A good binder for this site has to satisfy several kinds of chemistry at once. Greasy side chains sit close to acidic ones, a lysine lies nearby, and flexible loops offer exposed backbone that wants hydrogen-bonding partners. A side chain that suits one spot may be wrong a few ångströms away.

The target is a PPC domain-containing protein from Bacillota, and the binder is an 88-residue minibinder. Structures and binding verdicts alike are computed, the verdicts from scores on predicted interfaces; nothing here has been measured.

Target sequence: MKVKEFKQGRTFMGRLPKGEDLLTSIEAIAKEKEIKVARVELIGVVENAVVGFFQHDKKQYKPIKIDEHMEIVNAVGNISQKDGEIKAHIHITLGDQDGNTYSGHLMEGSNIFAGEIVMQELVGPELHRKYDESTGISLWDIN

Starting binder sequence: YRRPRGLSEEDAAYYARLMDAAADFLRARGAEPDEEFLRRVYEQLGEFAGTKDDPRELARFVLDIQRPQFRHRYGEEIADELIEALLR

A model of the two together, with the target as the first chain:
């Protein structure tokens, strides 16, 4: 089992900017506040969304395009680094006007209507993602 | 533009030319290209490579995903003309 210990750092709460990309807006907060490791939670509304499903046989994400307004029932994930850049890894559950849900790995192309975010900084070792040949996913390189 | 893992040299070159053409199109209309955004569009082309066999079909798919962000940055008219020009 590969785990590292962290202590609680700063806690941020805020509103997400309408019209901007959800994923990159989450990353922008981390970049601006110089947060390298964090947990993330948010709720809100998107104008549209793109979520991914990881295809084990192809070792790549299949994009699912959702071209309608959706409630962000929840979005949870983390901040870490890949190739020296801040990266957000977020899974999201979306609800439509009839209460049906769509969910998956949040991808760029999901545009904010309104969002309320909590970002909890974690103080400890940095977490860096490295491509893992066996899964085809960039996993935290924990020694 | 760094070539994404698993992307052929030919497809990577085509996508890089598309991003360069996008920047040129914007400059020709007096707009300043957001180079970081264009880099992210290029990266998304690499991320979804293999979900479409035809690199032109992938380019259309990704540019349609990113169309709202092009519109947000440059307005509907410039953004839509840009995307149509790139896909011609």
């Amino acid at each position: 089992m590969k785990v590292k210990e962290f202590k609680q750092g700063r806690t941020f709460m805020g509103r997400l900017p309408k019209g901007e990309d959800l994923l990159t807006s989450i990353e922008a907060i981390a970049k601006e506040k110089e947060i390298k490791v964090a947990r993330v939670e948010l709720i809100g509304v998107v104008e549209n969304a793109v979520v991914g499903f990881f295809q084990h046989d192809k070792k790549q994400y299949k994009p699912i395009k959702i071209d309608e307004h959706m409630e962000i029932v929840n979005a949870v994930g983390n901040i870490s680094q890949k190739d020296g850049e801040i990266k957000a890894h977020i899974h999201i559950t979306l609800g439509d006007q009839d209460g049906n849900t769509y969910s998956g790995h949040l991808m760029e192309g999901s545009n904010i209507f309104a969002g309320e975010i909590v970002m909890q900084e974690l103080v400890g070792p940095e977490l860096h993602r490295k491509y893992d040949e066996s899964t085809g996913i960039s996993l935290w390189d924990i020694n | 533009y760094r070539r994404p893992r698993g992307l052929s040299e030919e497809d990577a070159a085509y996508y890089a030319r598309l991003m360069d053409a996008a920047a040129d199109f914007l400059r020709a209309r007096g707009a300043e290209p957001d180079e970081e955004f264009l880099r992210r569009v290029y990266e998304q082309l690499g991320e979804f490579a293999g979900t479409k066999d035809d690199p032109r079909e992938l380019a259309r798919f990704v540019l349609d995903i990113q169309r709202p962000q092009f519109r947000h940055r440059y307005g509907e008219e410039i953004a839509d003309e840009l995307i149509e020009a790139l896909l011609r």

In the starting model, the binder's second and third helices do most of the work. Phe48 and Ile65 cover the target's Pro63, Met107 and Val50, while Arg40 pairs with the target's Glu108. Each variant below changes the running best, which at first is this starting design.

### Lysine at position 65

What happens with lysine in place of Ile65? This third-helix residue lies against the target's Val50 and Lys65.

The variant is predicted to bind far worse, so the starting design stays. The model no longer settles on a reliable pose, leaving no new contacts to read. A likely reason is charge: the substitution puts a second positive group near the target's Lys65 and gives up a greasy contact with Val50.

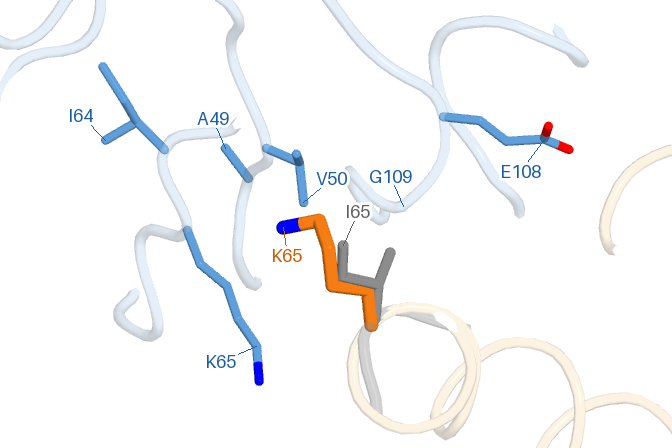
Lysine in place of Ile65, laid onto the earlier pose, near the target's Val50 and Lys65; old side chain gray, new one orange, target residues blue. Throughout, dashed lines are the polar contacts of just the one model drawn; the text counts only contacts that most of the models share.

### Arginine at position 69

Can arginine in place of Gln69 use the acidic loop nearby? The glutamine, on the third helix, hydrogen-bonds to the backbone of the target's Gly19 and to Asn111, and touches Glu20 and Asp21.

The calculation strongly disfavors it, and the running best is unchanged. Again no dependable pose emerges, so the contacts cannot say why. Opposite charge nearby is evidently not sufficient in this prediction.

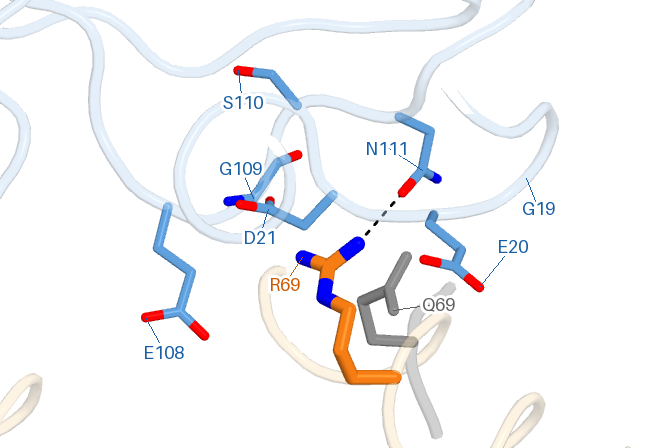
Arginine in place of Gln69, with the target's Gly19, Glu20, Asp21 and Asn111.

### Leucine at position 40

Does Arg40 need its charge? Here leucine goes in place of Arg40, a second-helix residue that touches the target's Thr24 and forms a salt bridge with Glu108.

This variant is predicted to bind far worse and is dropped. The interface is not modelled with any certainty. Leucine cannot pair with an acid, so loss of the salt bridge is a plausible cause.

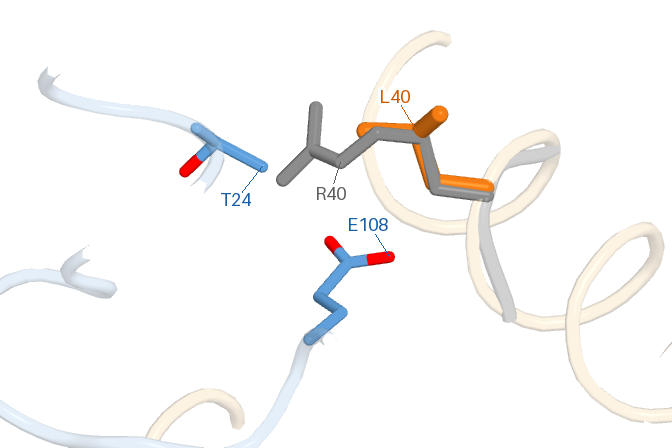
Leucine in place of Arg40, laid onto the earlier pose, near the target's Thr24 and Glu108.

### Three substitutions together

What do arginine in place of Tyr1, asparagine in place of Thr51 and methionine in place of Phe61 do as a set? Tyr1 has no lasting contact with the target. Thr51, in a loop, only grazes Gln60, Tyr61 and Pro63, and Phe61, on the third helix, rests on Pro63.

The set is favored by the calculation and becomes the running best. Asn51 now hydrogen-bonds to the target's Gln60, through its backbone as well, and its side chain bonds to the backbone of Tyr61. Met61 keeps the Pro63 contact, and Arg1 still touches nothing steadily. Elsewhere, Phe48 gains Tyr61, Ile65 gains Pro63 and Pro68 gains Asn48, while Gln69 and His72 lose Glu20. Asparagine's polar amide may help, but this variant alone cannot divide the credit.

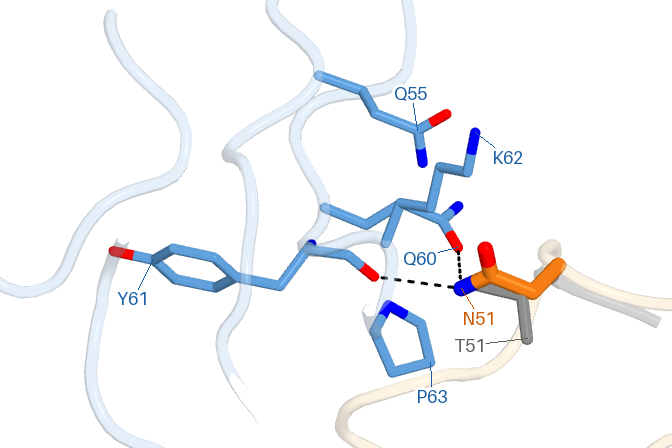
Asparagine in place of Thr51, with the target's Gln60, Tyr61 and Pro63.

### Threonine at position 51

How much does Asn51 matter by itself? Putting threonine in place of Asn51 tests that, with the other two substitutions kept.

The variant is predicted to bind worse, so Asn51 stays. Thr51 keeps the backbone hydrogen bond to the target's Gln60 and touches that residue, but the side-chain bond to Tyr61's backbone is gone, as is Pro68's contact with Asn48. The asparagine thus seems to supply part of the earlier gain, probably through its amide.

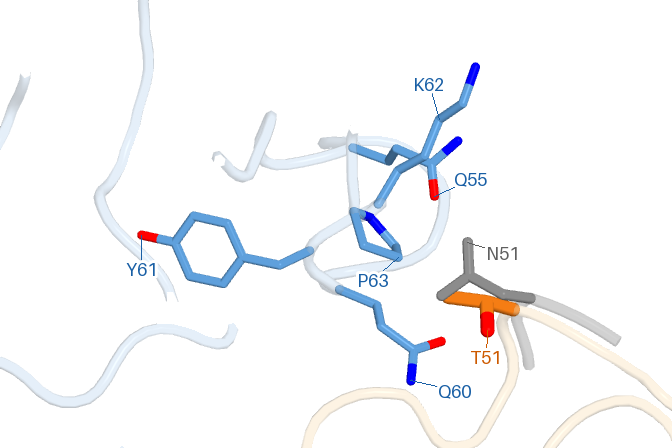
Threonine in place of Asn51, with the target's Gln60, Tyr61 and Pro63.

### Histidine at position 51

Would a larger polar side chain serve? This variant has histidine in place of Asn51, which is bonded to the target's Gln60 and Tyr61.

It too is predicted to bind worse, and the running best holds. His51 lies against the target's Lys62 and Pro63 and makes none of asparagine's hydrogen bonds. His72 regains Glu20, but Ile65 loses Val50. The bulkier ring probably cannot stand in for the compact amide.

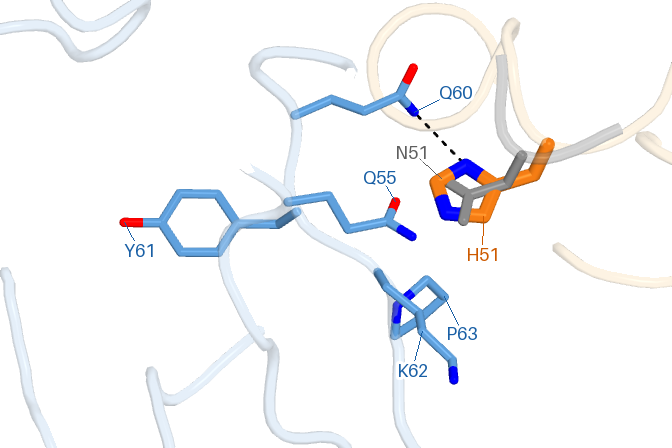
Histidine in place of Asn51, with the target's Gln60, Tyr61, Lys62 and Pro63.

### Asparagine at position 40

Is a polar but uncharged residue enough on the second helix? Asparagine goes in place of Arg40, which still touches the target's Thr24 and pairs with Glu108.

The calculation disfavors this heavily, and Arg40 remains. No trustworthy pose is found. Asparagine is polar but carries no positive charge to offer Glu108, which would fit the result for leucine.

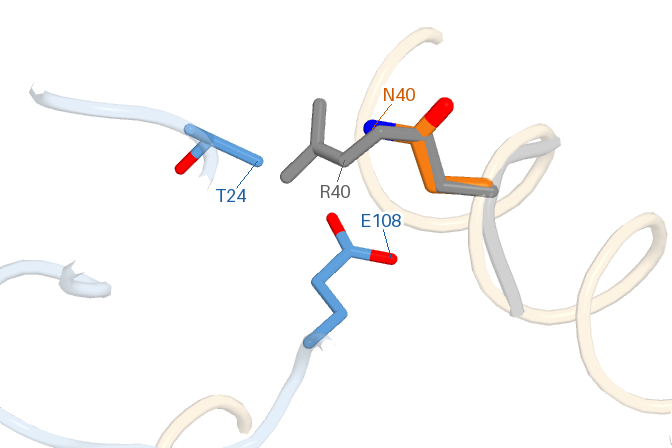
Asparagine in place of Arg40, laid onto the earlier pose, near the target's Thr24 and Glu108.

### Glycine at position 68

What if the third helix carries glycine in place of Pro68? The proline touches the target's Asn48.

This variant is predicted to bind better and becomes the running best. Gly68 makes a backbone hydrogen bond to the target's Asn111. Asp64 now forms a salt bridge with the target's Lys65, and His72 touches Glu20 again. With no side chain in the way, glycine may let the backbone come closer.

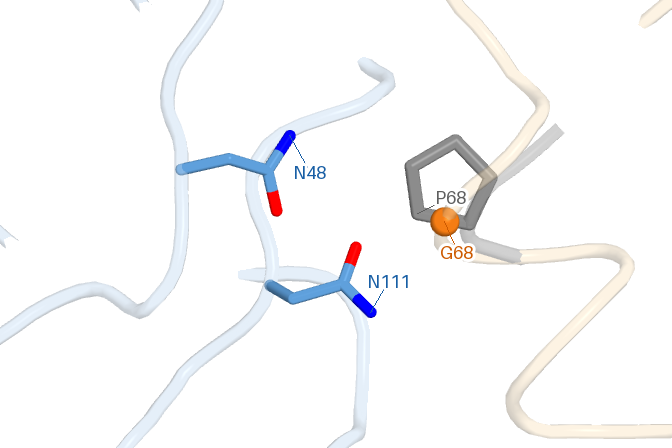
Glycine in place of Pro68, with the target's Asn48 and Asn111.

### Arginine at position 69, again

Does the new background change the case for arginine in place of Gln69? The glutamine still bonds to Gly19's backbone and to Asn111, and touches Asp21.

The variant is again predicted to bind far worse and goes no further. This time there is a pose: Arg69 touches the target's Asp21 and forms a salt bridge with Glu108. Arg2, Arg39 and Arg40 also gain salt bridges, with Asp83, Glu85 and Glu27. But Gln69's hydrogen bonds disappear, along with Asn51's bond to Gln60 and Gly68's to Asn111. The added charge pairs apparently don't repay those losses.

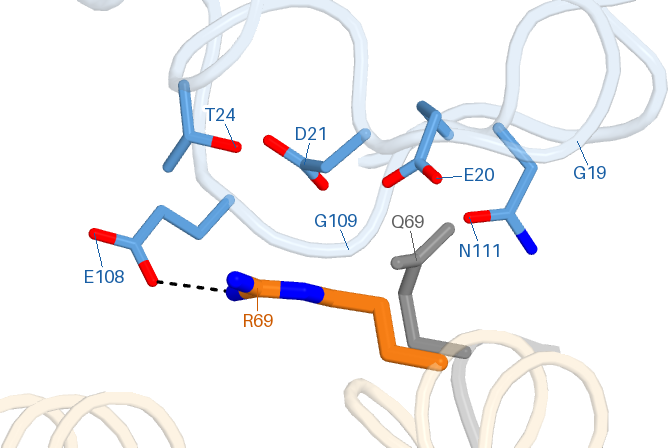
Arginine in place of Gln69 in the newer background, with the target's Gly19, Asp21, Glu108 and Asn111.

### Histidine at position 69

Can a ring replace the amide? Here histidine stands in place of Gln69, with its bonds to Gly19 and Asn111.

The prediction is far worse, and Gln69 stays. His69 hydrogen-bonds to the target's Asp21 and Asn111 and also touches Gly109. Gln66 gains Glu108, yet Asn51 loses both of its bonds to Gln60, and Asp64 no longer touches Lys65. The local contacts look reasonable, so they don't explain the size of the drop.

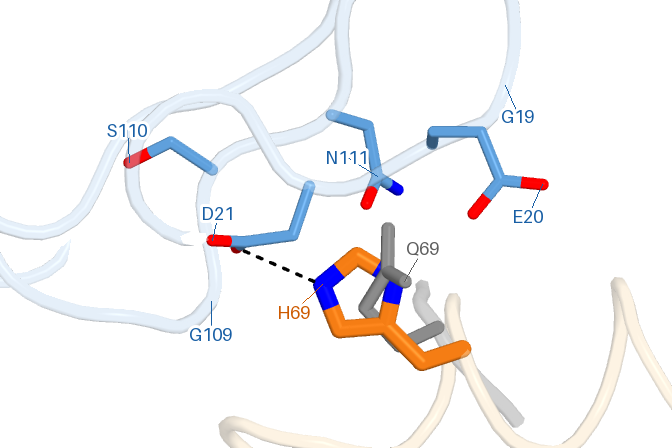
Histidine in place of Gln69, with the target's Asp21, Gly109 and Asn111.

### Methionine at position 69

Does this spot need polarity at all? Methionine in place of Gln69 keeps a similar length but drops the amide that reaches Gly19 and Asn111.

The variant is predicted to bind worse, and is set aside. Met69 touches the target's Glu20 and Asp21 without hydrogen-bonding to either, while Asp64 gains a backbone bond to Lys65. A nonpolar side chain probably has little to offer two acids.

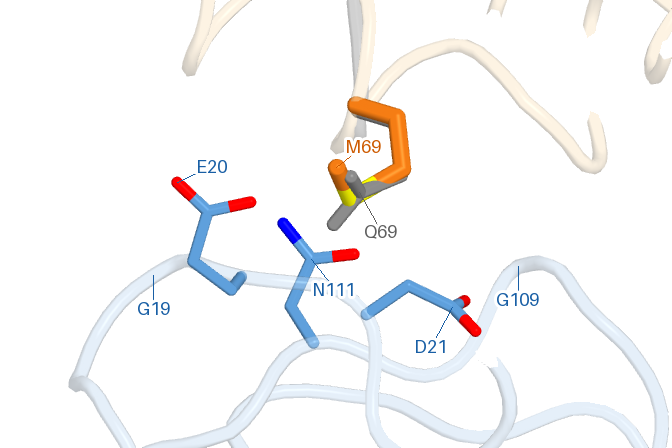
Methionine in place of Gln69, with the target's Gly19, Glu20, Asp21 and Asn111.

### Valine at position 40

What about a small greasy residue, valine in place of Arg40? The arginine holds its salt bridge with Glu108 and its contact with Thr24.

This is predicted to bind far worse, so the running best is kept. The whole pose shifts, and Val40 ends up touching the target's Gln60 instead. Losing the positive charge is again the likeliest cause.

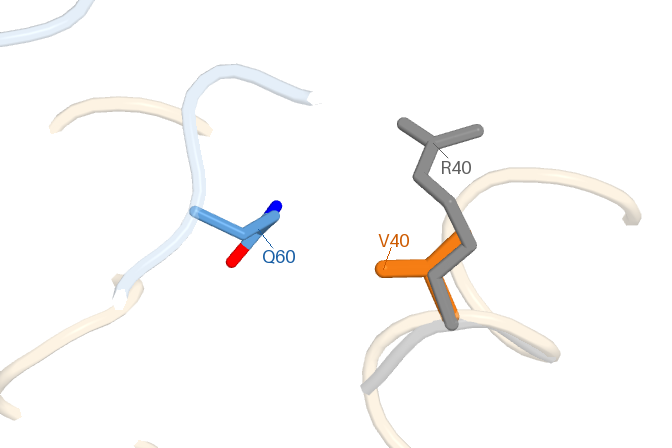
Valine in place of Arg40, the old binder laid onto the new pose, near the target's Gln60.

### Tyrosine at position 5

Would an aromatic residue suit the loop near the binder's start? Tyrosine goes in place of Arg5, which lies against the target's Tyr131.

The calculation sees hardly any difference, and Arg5 is retained. Tyr5 finds no lasting contact. The Tyr131 contact therefore seems to contribute little to the prediction.

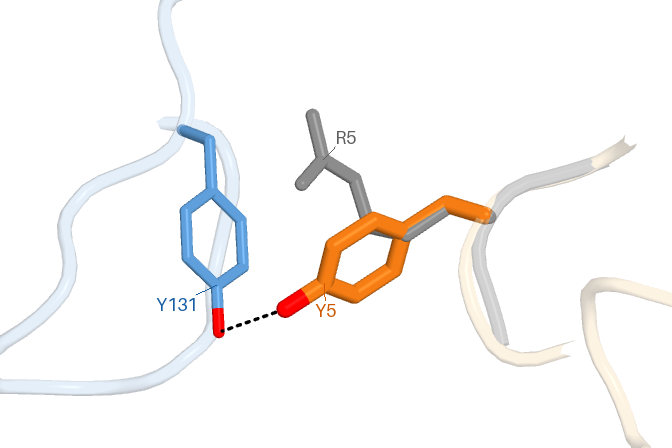
Tyrosine in place of Arg5, near the target's Tyr131.

### Isoleucine at position 68

Can the third helix take a bulky side chain near Asn111? This variant has isoleucine in place of Gly68, whose backbone hydrogen-bonds to that residue.

It is strongly disfavored, and Gly68 stays. Ile68 touches the target's Asn111 but loses the backbone bond. Gln66 gains a bond to Glu108, while Asp64 and His72 lose their contacts with Lys65 and Glu20. Bulk is the probable problem.

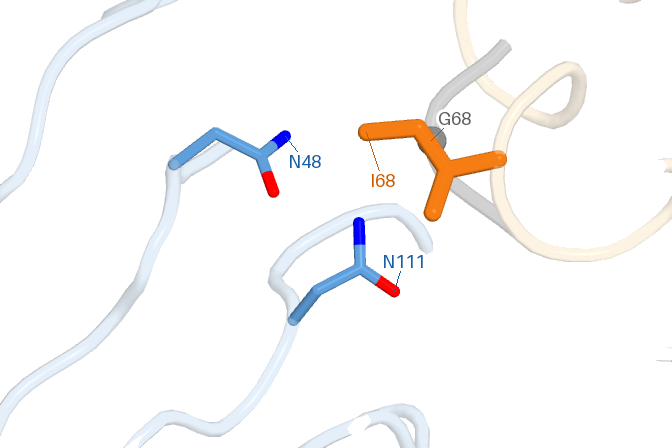
Isoleucine in place of Gly68, with the target's Asn48 and Asn111.

### Asparagine at position 69

What if the amide stays but its arm shortens? Asparagine in place of Gln69 does that, where glutamine reaches Gly19's backbone, Asp21 and Asn111.

The variant is favored by the calculation and becomes the running best. Asn69 hydrogen-bonds to the target's Asp21 and Asn111, giving up the bond to Gly19. Gln66 now touches Glu108, though Gly68 loses its backbone bond. A shorter neutral amide may simply fit better beside Asp21.

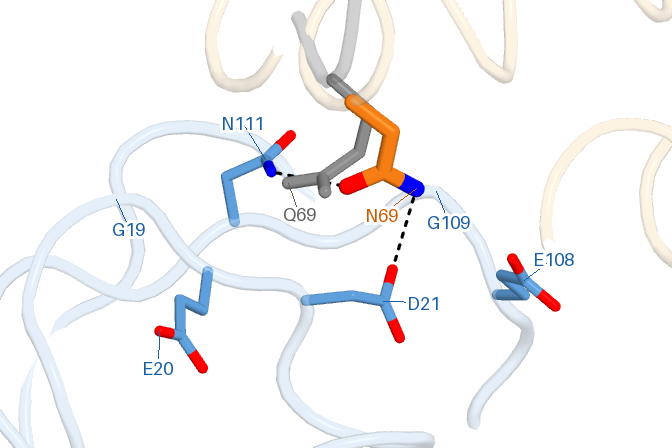
Asparagine in place of Gln69, with the target's Gly19, Asp21, Glu108 and Asn111.

### Aspartate at position 69

Is it shape or charge that counts here? Aspartate in place of Asn69 is nearly the same size, but negative, next to Asp21 and Asn111.

It is predicted to bind far worse, leaving Asn69 in place. Asp69 keeps a hydrogen bond to the target's Asn111, but now sits near Asp21 and Glu108. Repulsion between like charges is the likely reason.

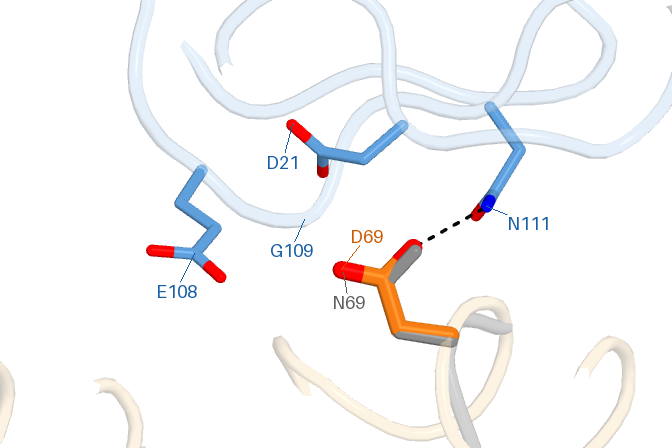
Aspartate in place of Asn69, with the target's Asp21, Glu108 and Asn111.

### Tyrosine at position 72

Can tyrosine in place of His72 hold the far end of the third helix? The histidine hydrogen-bonds to the backbone of the target's Gly19 and touches Glu20.

The prediction is essentially level, so His72 is kept. Tyr72 touches the same two residues and swaps the Gly19 bond for one to Glu20. One polar contact seems to make up for the other.

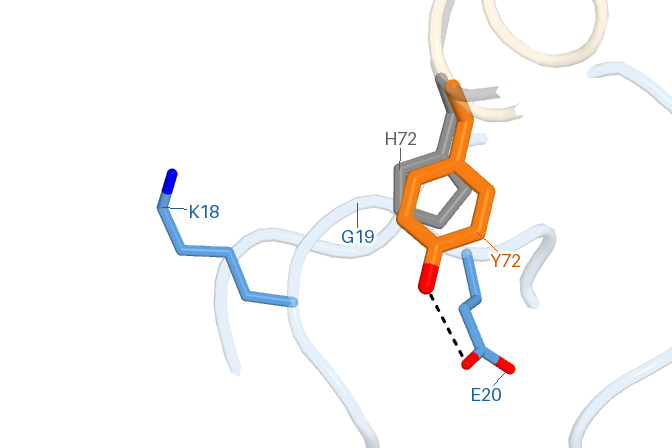
Tyrosine in place of His72, with the target's Gly19 and Glu20.

### What this target wants from a binder

The overall best is the variant that brought in Asn69. It also carries Arg1, Asn51, Met61 and Gly68, and is predicted to bind far better than the starting design.

Final binder sequence: RRRPRGLSEEDAAYYARLMDAAADFLRARGAEPDEEFLRRVYEQLGEFAGNKDDPRELARMVLDIQRGNFRHRYGEEIADELIEALLR

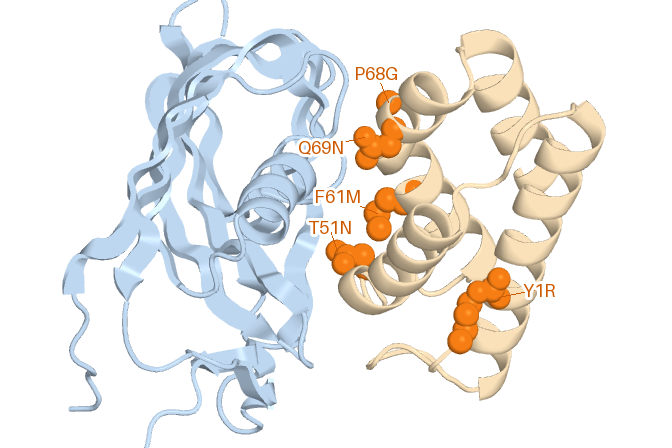
The whole final complex, target pale blue and binder pale orange, with the side chains that differ from the start as orange spheres.

The predictions favor a positive charge at position 40, facing the target's Glu108: leucine, asparagine and valine all fare far worse. Position 51 favors asparagine over threonine or histidine, where it can bond to the strand at Gln60 and Tyr61. Position 68 favors glycine over proline or isoleucine, so bulk is best avoided there.

Position 69 is the most exacting. It favors a neutral amide, and the shorter asparagine over glutamine. Arginine, histidine and aspartate are heavily disfavored and methionine plainly so. Histidine makes similar bonds to asparagine, so hydrogen bonds alone don't settle the matter.

Position 65 wants a greasy residue rather than lysine, on the evidence of one substitution. Positions 5 and 72 look tolerant. Whether Met61 or Arg1 helps remains unknown, since they arrived together with Asn51. Phe48, Glu47 and Gln44 also line the final modelled interface, but they were never varied, so their importance is only inferred.